# A helical minibinder against a 5'-deoxynucleotidase

The target was a 5'-deoxynucleotidase from the Parcubacteria group, possibly a single domain of it: MKKPDIERVAEFMRLLHAFQSVERVIPAPNLTRKENDVEHSYTLTMFCWYLNDALELGLNKNKLLEYGLVHDFVEVYAGDTYVFDQERKETKHQREEEARIRIAAEFPEFKSLHKAIERYESQGDPEAMFVYVVDKLVPMVTNYLQNGHSWKEMNVQHEELFALKRRTIKNHEQVRELLEQLIQEIEPRWNDFFNT

The starting design was an 89-residue minibinder: KKKSRLQELYEKDINAFLKEVARLVKKFVGAEALKRFKTMVVAFNLTPKEVVQLTISLFESALKKGGGDKDFKEALEDFKEFDNSGVIN

Structure prediction before any mutation:
Amino acid sequence: MKKPDIERVAEFMRLLHAFQSVERVIPAPNLTRKENDVEHSYTLTMFCWYLNDALELGLNKNKLLEYGLVHDFVEVYAGDTYVFDQERKETKHQREEEARIRIAAEFPEFKSLHKAIERYESQGDPEAMFVYVVDKLVPMVTNYLQNGHSWKEMNVQHEELFALKRRTIKNHEQVRELLEQLIQEIEPRWNDFFNT
Amino acid sequence: KKKSRLQELYEKDINAFLKEVARLVKKFVGAEALKRFKTMVVAFNLTPKEVVQLTISLFESALKKGGGDKDFKEALEDFKEFDNSGVIN
Repeated sequence: MKKPDIERVAEFMRLLHAFQSVERVIPAPNLTRKENDVEHSYTLTMFCWYLNDALELGLNKNKLLEYGLVHDFVEVYAGDTYVFDQERKETKHQREEEARIRIAAEFPEFKSLHKAIERYESQGDPEAMFVYVVDKLVPMVTNYLQNGHSWKEMNVQHEELFALKRRTIKNHEQVRELLEQLIQEIEPRWNDFFNT
Repeated sequence: KKKSRLQELYEKDINAFLKEVARLVKKFVGAEALKRFKTMVVAFNLTPKEVVQLTISLFESALKKGGGDKDFKEALEDFKEFDNSGVIN
């Protein structure tokens, strides 16, 4: 079994730097720049760890940390492509699958990474399901703290957003309760957070 | 027993499925709703299941405001059935 040398270590660092360069659509909190995938992944991971402890869910911490760190890792190569992007012919799914295969080919020695990505994508255990729903809640909390900055910029309507999030999160009782508390904070003053 | 058109498209060609969903949003809710739909799909990096859930939300809002014909109501029920089927994730 070959141990990595410094050049191999540096190559993995280059991959991490590439991941840090992936910008999300939503701006970073309190800033004029876009949030990057590293910042999002760290935030999600810490929230999953916090909520698992604070709500006493008893989920496996190692799985939560792995899933949070890796859930968007394929975006290092796949980028952000949707069916409505007329500049690209490949589907988002095809690009993400190609990215996963590429990462596995480039770093075959990081076996636990590839297993974690596959397990998360399968959504077959409670930890993956939990990370998924927390990932849907986190942007709501960020936008709430930003007084709806991104919601206003994108001209998102509150009724459509709330309905979407209620459907997305409906199957996780504890996270759904947090979503409802947040909506109760926003809805009486919705025009403070959304365009009229 | 019989697979819906949505299920057949999803299983065969995810790209065609997403284009059909967008077509139905424009057809039944309108061009402005399609614009909001595309913005949310991109900005929130929605999965195909979440795209279906967003579509349901848009359809329900539109029906409440102005009602809809038989085709619109049937389309909404098709999306709800597909969302609950366990086929899409």

The site included a target loop bearing Tyr82, Val83 and Phe84, a nonpolar patch around Met154 and Leu161, and a helical face running from Glu160 to Thr168, with Tyr132 and Lys136 nearby. The binder's helices 2 and 3 covered the loop, helix 3 extended to the patch, and helix 4 lay along the helical face.

Every structure, and every gain, loss or tie described here, was a computational estimate rather than a measurement. Each round made substitutions in the binder and compared the variant with the current lead, initially the starting design.

## Helices 2 to 4 across the site

In round 1, if leucine 18 went to asparagine and arginine 36 to glycine, binding was predicted to be far poorer. Leu18 had rested on the target's Val83, while Arg36 had lain against Gln157 and formed a salt bridge with Glu160. The variant could not be placed with confidence. Losing nonpolar surface, losing a charge and putting flexible glycine in a helix were all plausible causes.

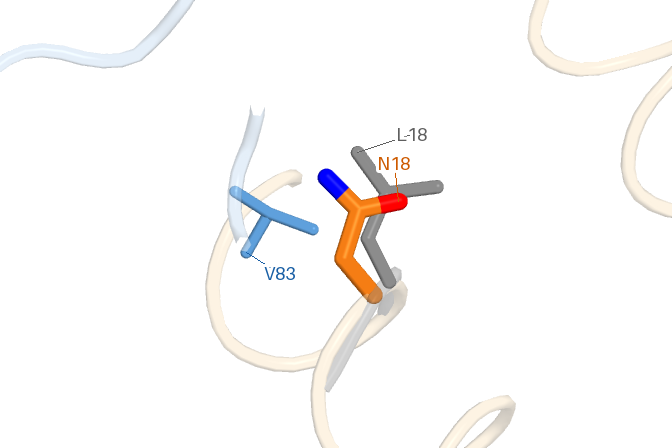
Leucine 18 to asparagine near Val83, overlaid on the earlier design's pose, with the old side chain gray, the new one orange and target residues blue. The close-ups each come from a single predicted structure, whose polar contacts are dashed; some don't hold up in repeat predictions, and the text doesn't count them.

Once phenylalanine 37 to tryptophan and phenylalanine 44 to valine were introduced in round 2, the modelled interaction weakened sharply. These helix 3 rings had met the target's Phe84 and its Met154 and Leu161, respectively. No reliable pose emerged, leaving open whether the larger ring, the shorter side chain or both were responsible.

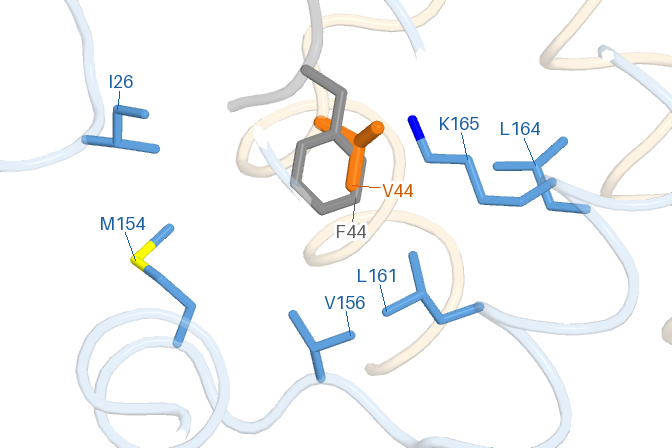
Phenylalanine 44 to valine, with the target's Met154, Val156, Leu161 and Leu164.

The computed verdict on round 3, glutamate 50 to histidine with isoleucine 56 to tyrosine, was greatly reduced binding. Glu50 had hydrogen-bonded to the target's Tyr132 and paired with Lys136, and Ile56 had leaned on Arg167. Histidine offered no negative charge for the lysine, but the pose was uncertain and the two effects could not be separated.

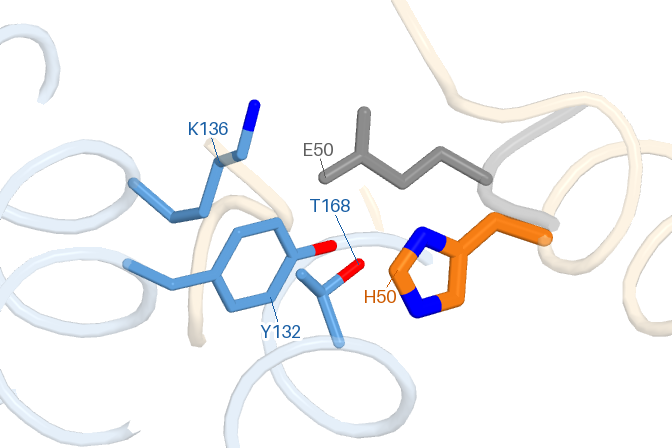
Glutamate 50 to histidine, overlaid on the earlier design's pose, with the target's Tyr132, Lys136 and Thr168.

For alanine 22 to phenylalanine with glutamine 53 to leucine, in round 4, the predicted call was worse. Ala22 had touched the target's Phe84, yet the larger ring found no stable contact, and the binder's Leu18 and Phe37 also lost contacts with that loop. Leu53 stayed against Arg167 but could not make glutamine's hydrogen bond to Thr168. The starting design remained the current lead.

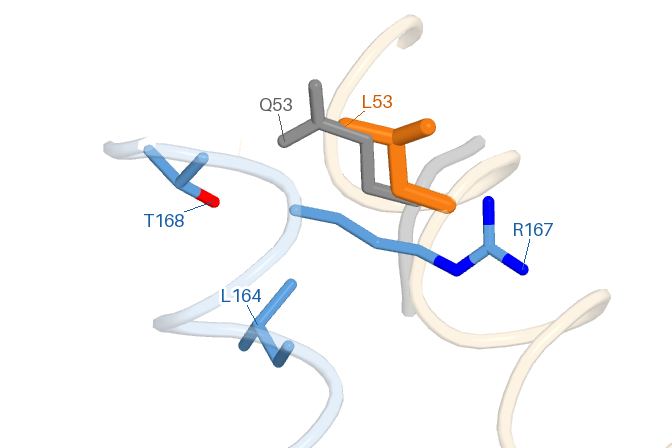
Glutamine 53 to leucine, with the target's Leu164, Arg167 and Thr168.

## Beside Glu160 and Met154

Once leucine 58 to isoleucine was in the sequence, in round 5, predicted affinity was higher. Both isomers lay against the target's Glu160 from helix 4. Elsewhere, the binder's Pro48 gained contact with Val83 and its Ser57 with Leu164, suggesting that the different branching subtly reseated the helix. This variant became the current lead.

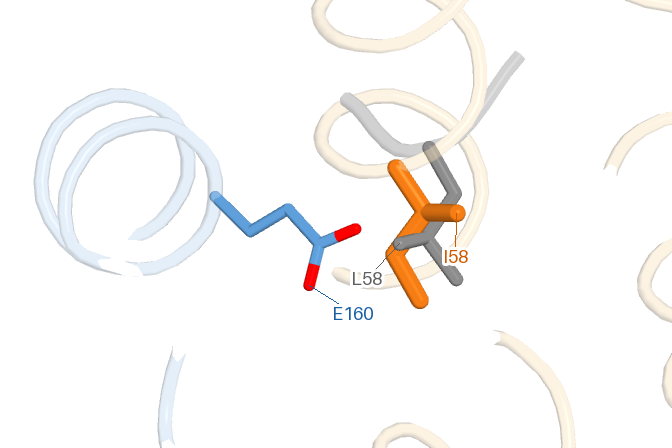
Leucine 58 to isoleucine, beside the target's Glu160.

Round 6 assessed alanine 43 to valine, and modelled binding was weaker than that of the current lead. Alanine had touched the target's Val25 and Met154, whereas valine reached only Met154, although the binder's Met40 picked up Leu161. A branched side chain may have suited this helix 3 position less well than a methyl group. Alanine was kept.

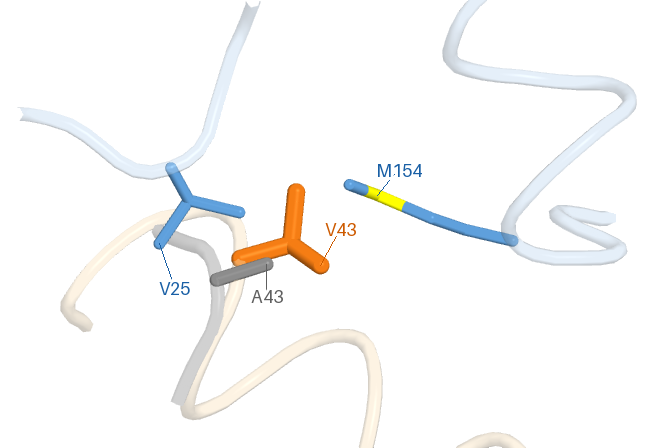
Alanine 43 to valine, with the target's Val25 and Met154.

If valine 42 became lysine and serine 61 became arginine, as in round 7, binding was expected to be better. Lys42 kept valine's contact with the target's Tyr82. Ser61 had only grazed Glu159 and Glu160, but Arg61 formed salt bridges with both and hydrogen-bonded to Gln157, as suits a long cation facing an acidic surface. The binder's Val41 also gained Tyr82, while its Lys65 lost a salt bridge to Glu159 and its Arg36 left Gln157. Arg61 offered the more obvious explanation, but neither substitution was tested alone. Both passed into the current lead.

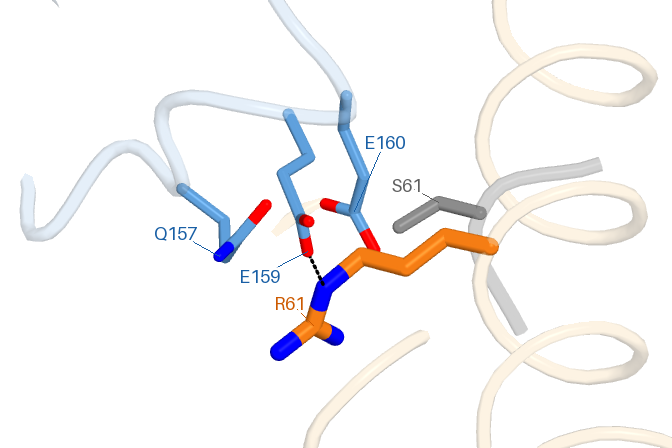
Serine 61 to arginine, with the target's Gln157, Glu159 and Glu160.

## Aromatic contacts and charge pairs

Once lysine 19 to glutamine and phenylalanine 37 to leucine were introduced in round 8, the predicted interaction weakened. Position 19 traded a glancing contact with the target's Phe84 for one with Gln86. Leu37 still met Phe84, as now did the binder's Lys38 and Val51, but Ala22 lost it, and the binder's Asp83 lost a salt bridge to Arg167. Phenylalanine may have fitted best against Phe84, though these mixed changes did not establish that.

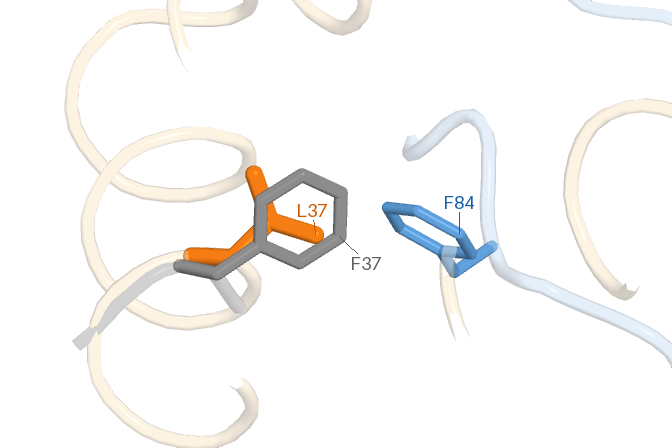
Phenylalanine 37 to leucine, against the target's Phe84.

In round 9, the computed verdict on phenylalanine 44 to leucine with glutamine 53 to aspartate was much reduced binding. Leu44 preserved contact with the target's Leu161. Asp53 gained a salt bridge to Arg167 but gave up the hydrogen bond to Thr168, as leucine had earlier. Hydrogen bonds from the binder's Asn45 to Lys92 and Glu50 to Tyr132 also disappeared, as did Thr39's contact with Met154. The new charge pair apparently could not offset the wider disturbance.

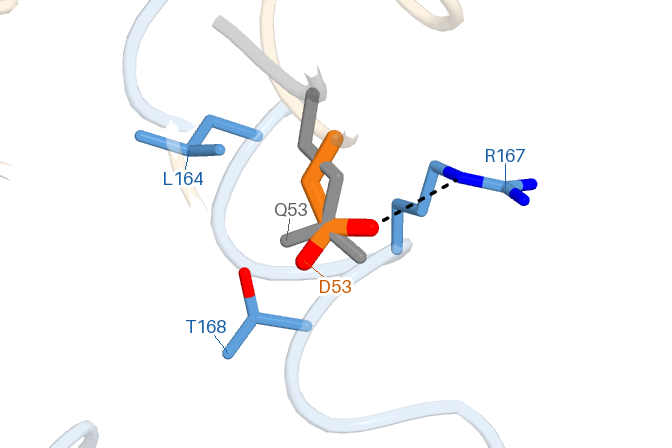
Glutamine 53 to aspartate, with the target's Leu164, Arg167 and Thr168.

Round 10 combined lysine 42 to serine with glutamate 50 to tryptophan, and the predicted call was far worse. The substitutions shortened the side chain lying on the target's Tyr82 and removed the carboxylate serving Tyr132 and Lys136. Either could have mattered, and there was no trustworthy pose to inspect.

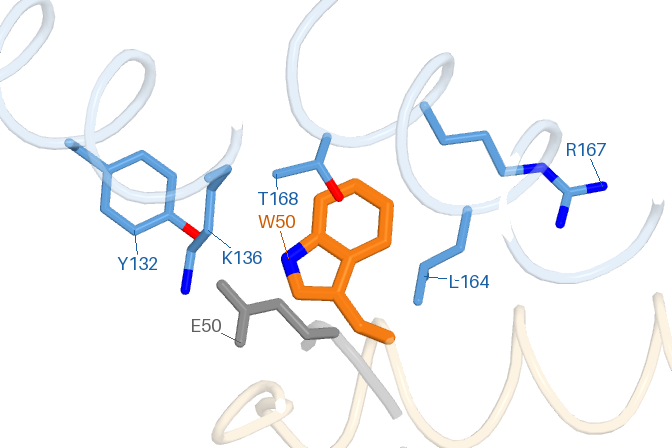
Glutamate 50 to tryptophan, with the target's Tyr132, Lys136 and Thr168.

Once arginine 36 to alanine and arginine 61 to lysine were in the sequence, in round 11, expected affinity was much lower. Both arginines had paired with the target's Glu160, and Arg61 had also engaged Gln157 and Glu159. Alanine removed a charge, while lysine kept one but lacked arginine's broad hydrogen-bonding head. The variant's placement was uncertain, and the loss could not be assigned to either substitution.

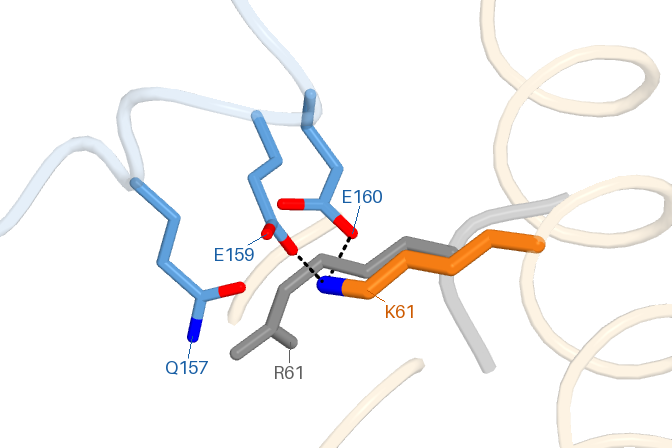
Arginine 61 to lysine, with the target's Gln157, Glu159 and Glu160.

Round 12 examined glutamate 50 to isoleucine alone, and modelled binding was far weaker than that of the current lead. The hydrogen bond to the target's Tyr132 and the salt bridge to Lys136 gave way to faint contacts with Tyr132, Leu164 and Thr168. The binder's Met40 and Phe44 also came off Leu161. The carboxylate thus appeared to anchor the interface, consistent with the earlier histidine and tryptophan variants.

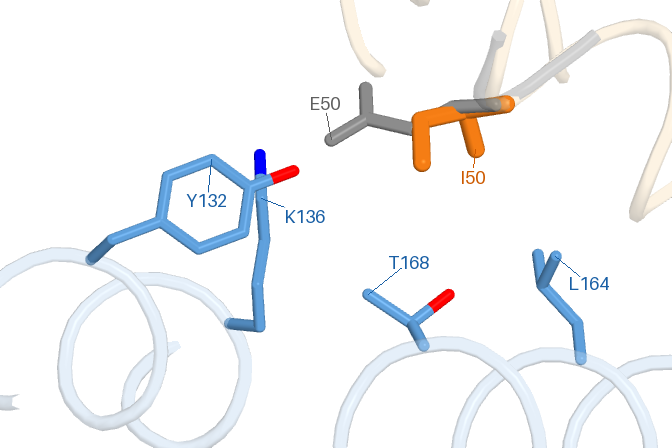
Glutamate 50 to isoleucine, with the target's Tyr132, Lys136, Leu164 and Thr168.

## Helix 3 and the following loop

If alanine 43 went to valine in the current lead, as in round 13, binding was predicted to be poorer. Here alanine had touched only the target's Met154, and valine added Val25, the reverse of round 6. Contacts therefore did not explain the shared outcome, though valine's lower helix propensity might have.

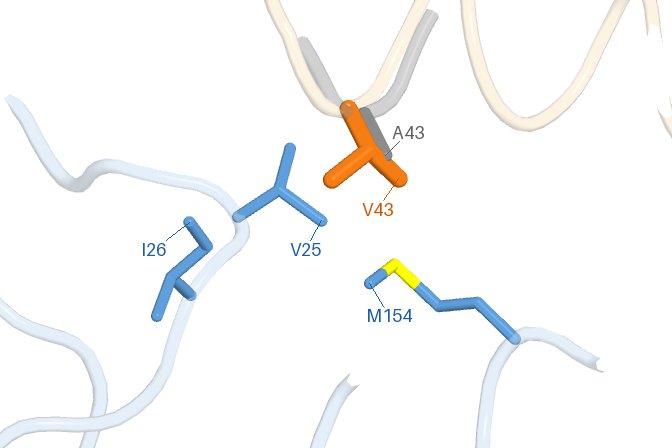
Alanine 43 to valine, with the target's Val25, Ile26 and Met154.

Once threonine 39 to phenylalanine was introduced in round 14, the modelled interaction weakened. The ring kept threonine's contact with the target's Met154 and added Val156, and the backbone of the binder's Phe44 gained a hydrogen bond to Lys136. However, the binder's Met40 lost Leu161, Ala43 lost Met154 and Pro48 lost Val83. The extra bulk seemed to gain contacts at its neighbours' expense.

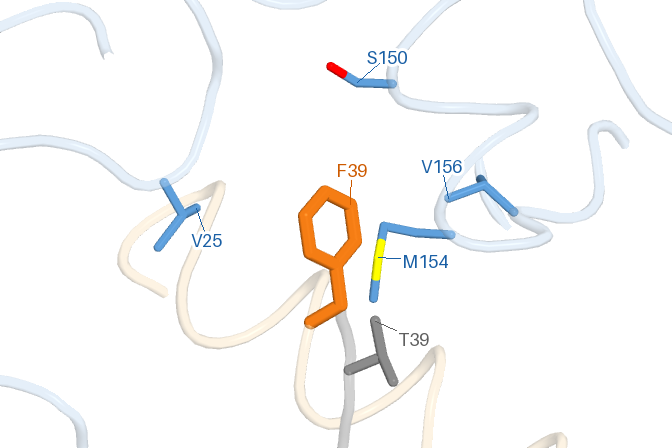
Threonine 39 to phenylalanine, with the target's Val25, Met154 and Val156.

The computed verdict on round 15, lysine 42 to tyrosine with asparagine 45 to lysine, was essentially unchanged binding. Tyr42 kept the target's Tyr82, reached Val25 and hydrogen-bonded to Asp80. In the binder's loop, Asn45 had hydrogen-bonded to Glu75, Asp80 and Lys92, whereas Lys45 paired with Glu75 but sat near the like-charged Arg24. Gains and losses may have cancelled, and the current lead was retained.

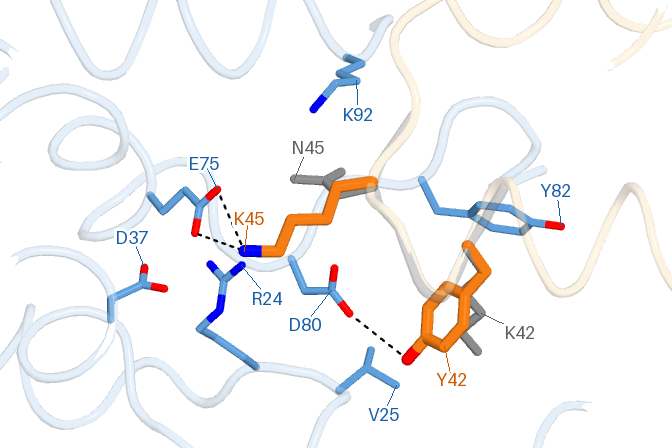
Lysine 42 to tyrosine and asparagine 45 to lysine, with the target's Arg24, Val25, Glu75, Asp80, Tyr82 and Lys92.

## Helix 4 against Leu164

For serine 57 to alanine, in round 16, the predicted call was better. Alanine kept serine's contacts with the target's Glu160, Ala163 and Leu164 while giving up a hydrogen bond to the Leu164 backbone. The binder's Asn84 gained a hydrogen bond to Lys170, and its Glu60 lost a salt bridge to Arg167. A helix-favouring methyl group probably suited this largely nonpolar spot better than a hydroxyl. The variant became the current lead.

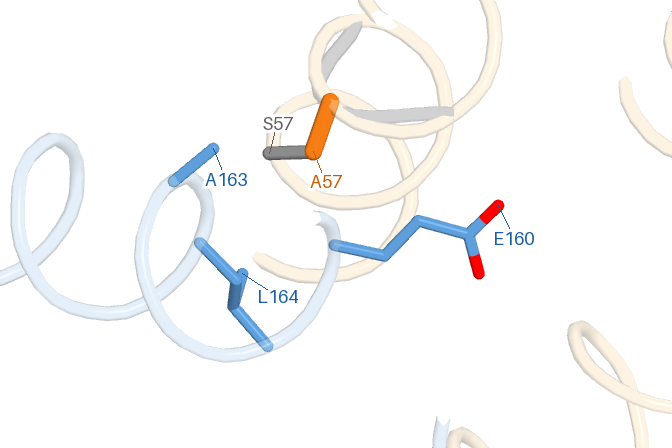
Serine 57 to alanine, with the target's Glu160, Ala163 and Leu164.

Once leucine 54 to methionine was in the sequence, in round 17, predicted affinity was lower. Both side chains rested on the target's Leu164, and the binder's Phe44 even gained Met154, so the contacts did not account for the decline. Methionine's greater flexibility may have carried a cost. Leucine was kept.

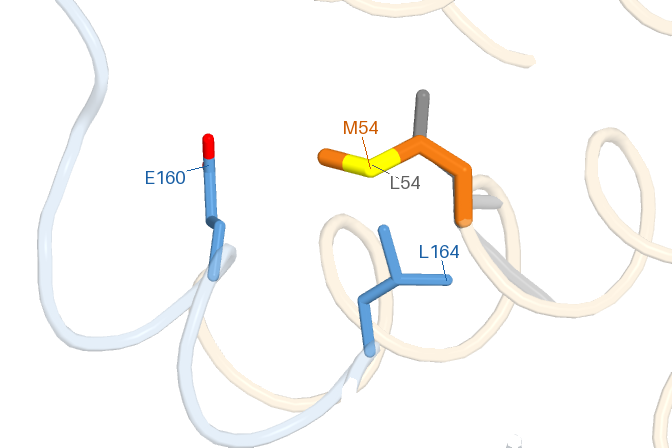
Leucine 54 to methionine, with the target's Glu160 and Leu164.

## The whole interface

The best design came from round 16 and carried valine 42 to lysine, serine 57 to alanine, leucine 58 to isoleucine and serine 61 to arginine. It was predicted to bind far better than the starting design, with a confidently modelled interface.

Its sequence was: KKKSRLQELYEKDINAFLKEVARLVKKFVGAEALKRFKTMVKAFNLTPKEVVQLTIAIFERALKKGGGDKDFKEALEDFKEFDNSGVIN

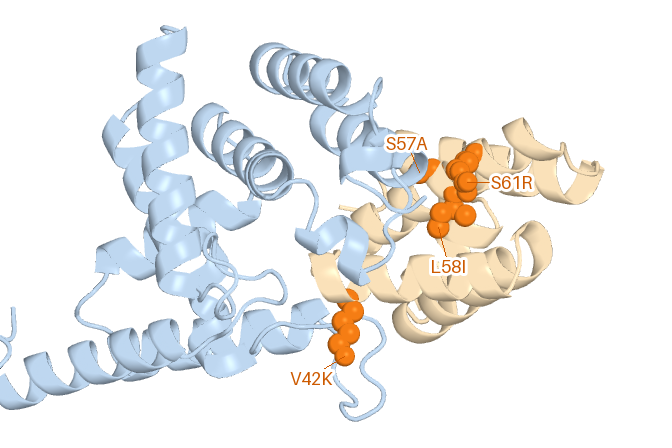
The final complex, with the target pale blue, the binder pale orange and side chains that differ from the start as orange spheres.

The predictions favoured a binder with closely fitted nonpolar contacts and well-placed charges. Single substitutions gave the clearest guidance: a carboxylate at position 50 for the target's Tyr132 and Lys136, small side chains at 39 and 43 beside Met154, and Leu54, Ala57 and Ile58 along the face from Glu160 to Leu164.

Paired substitutions gave more tentative support to the binder's Arg36 and Arg61 at the acidic patch, Gln53 for Thr168, Phe44 on Leu161, and Leu18, Ala22 and Phe37 against Val83 and Phe84. Position 42, on Tyr82, appeared to accept lysine or tyrosine, with the latter tested only alongside a change at 45.

The predictions argued against removing the charge at 50, adding bulk at 39 or 43, and placing methionine at 54. An added contact or salt bridge was not enough by itself to favour a design, particularly when neighbouring contacts were lost.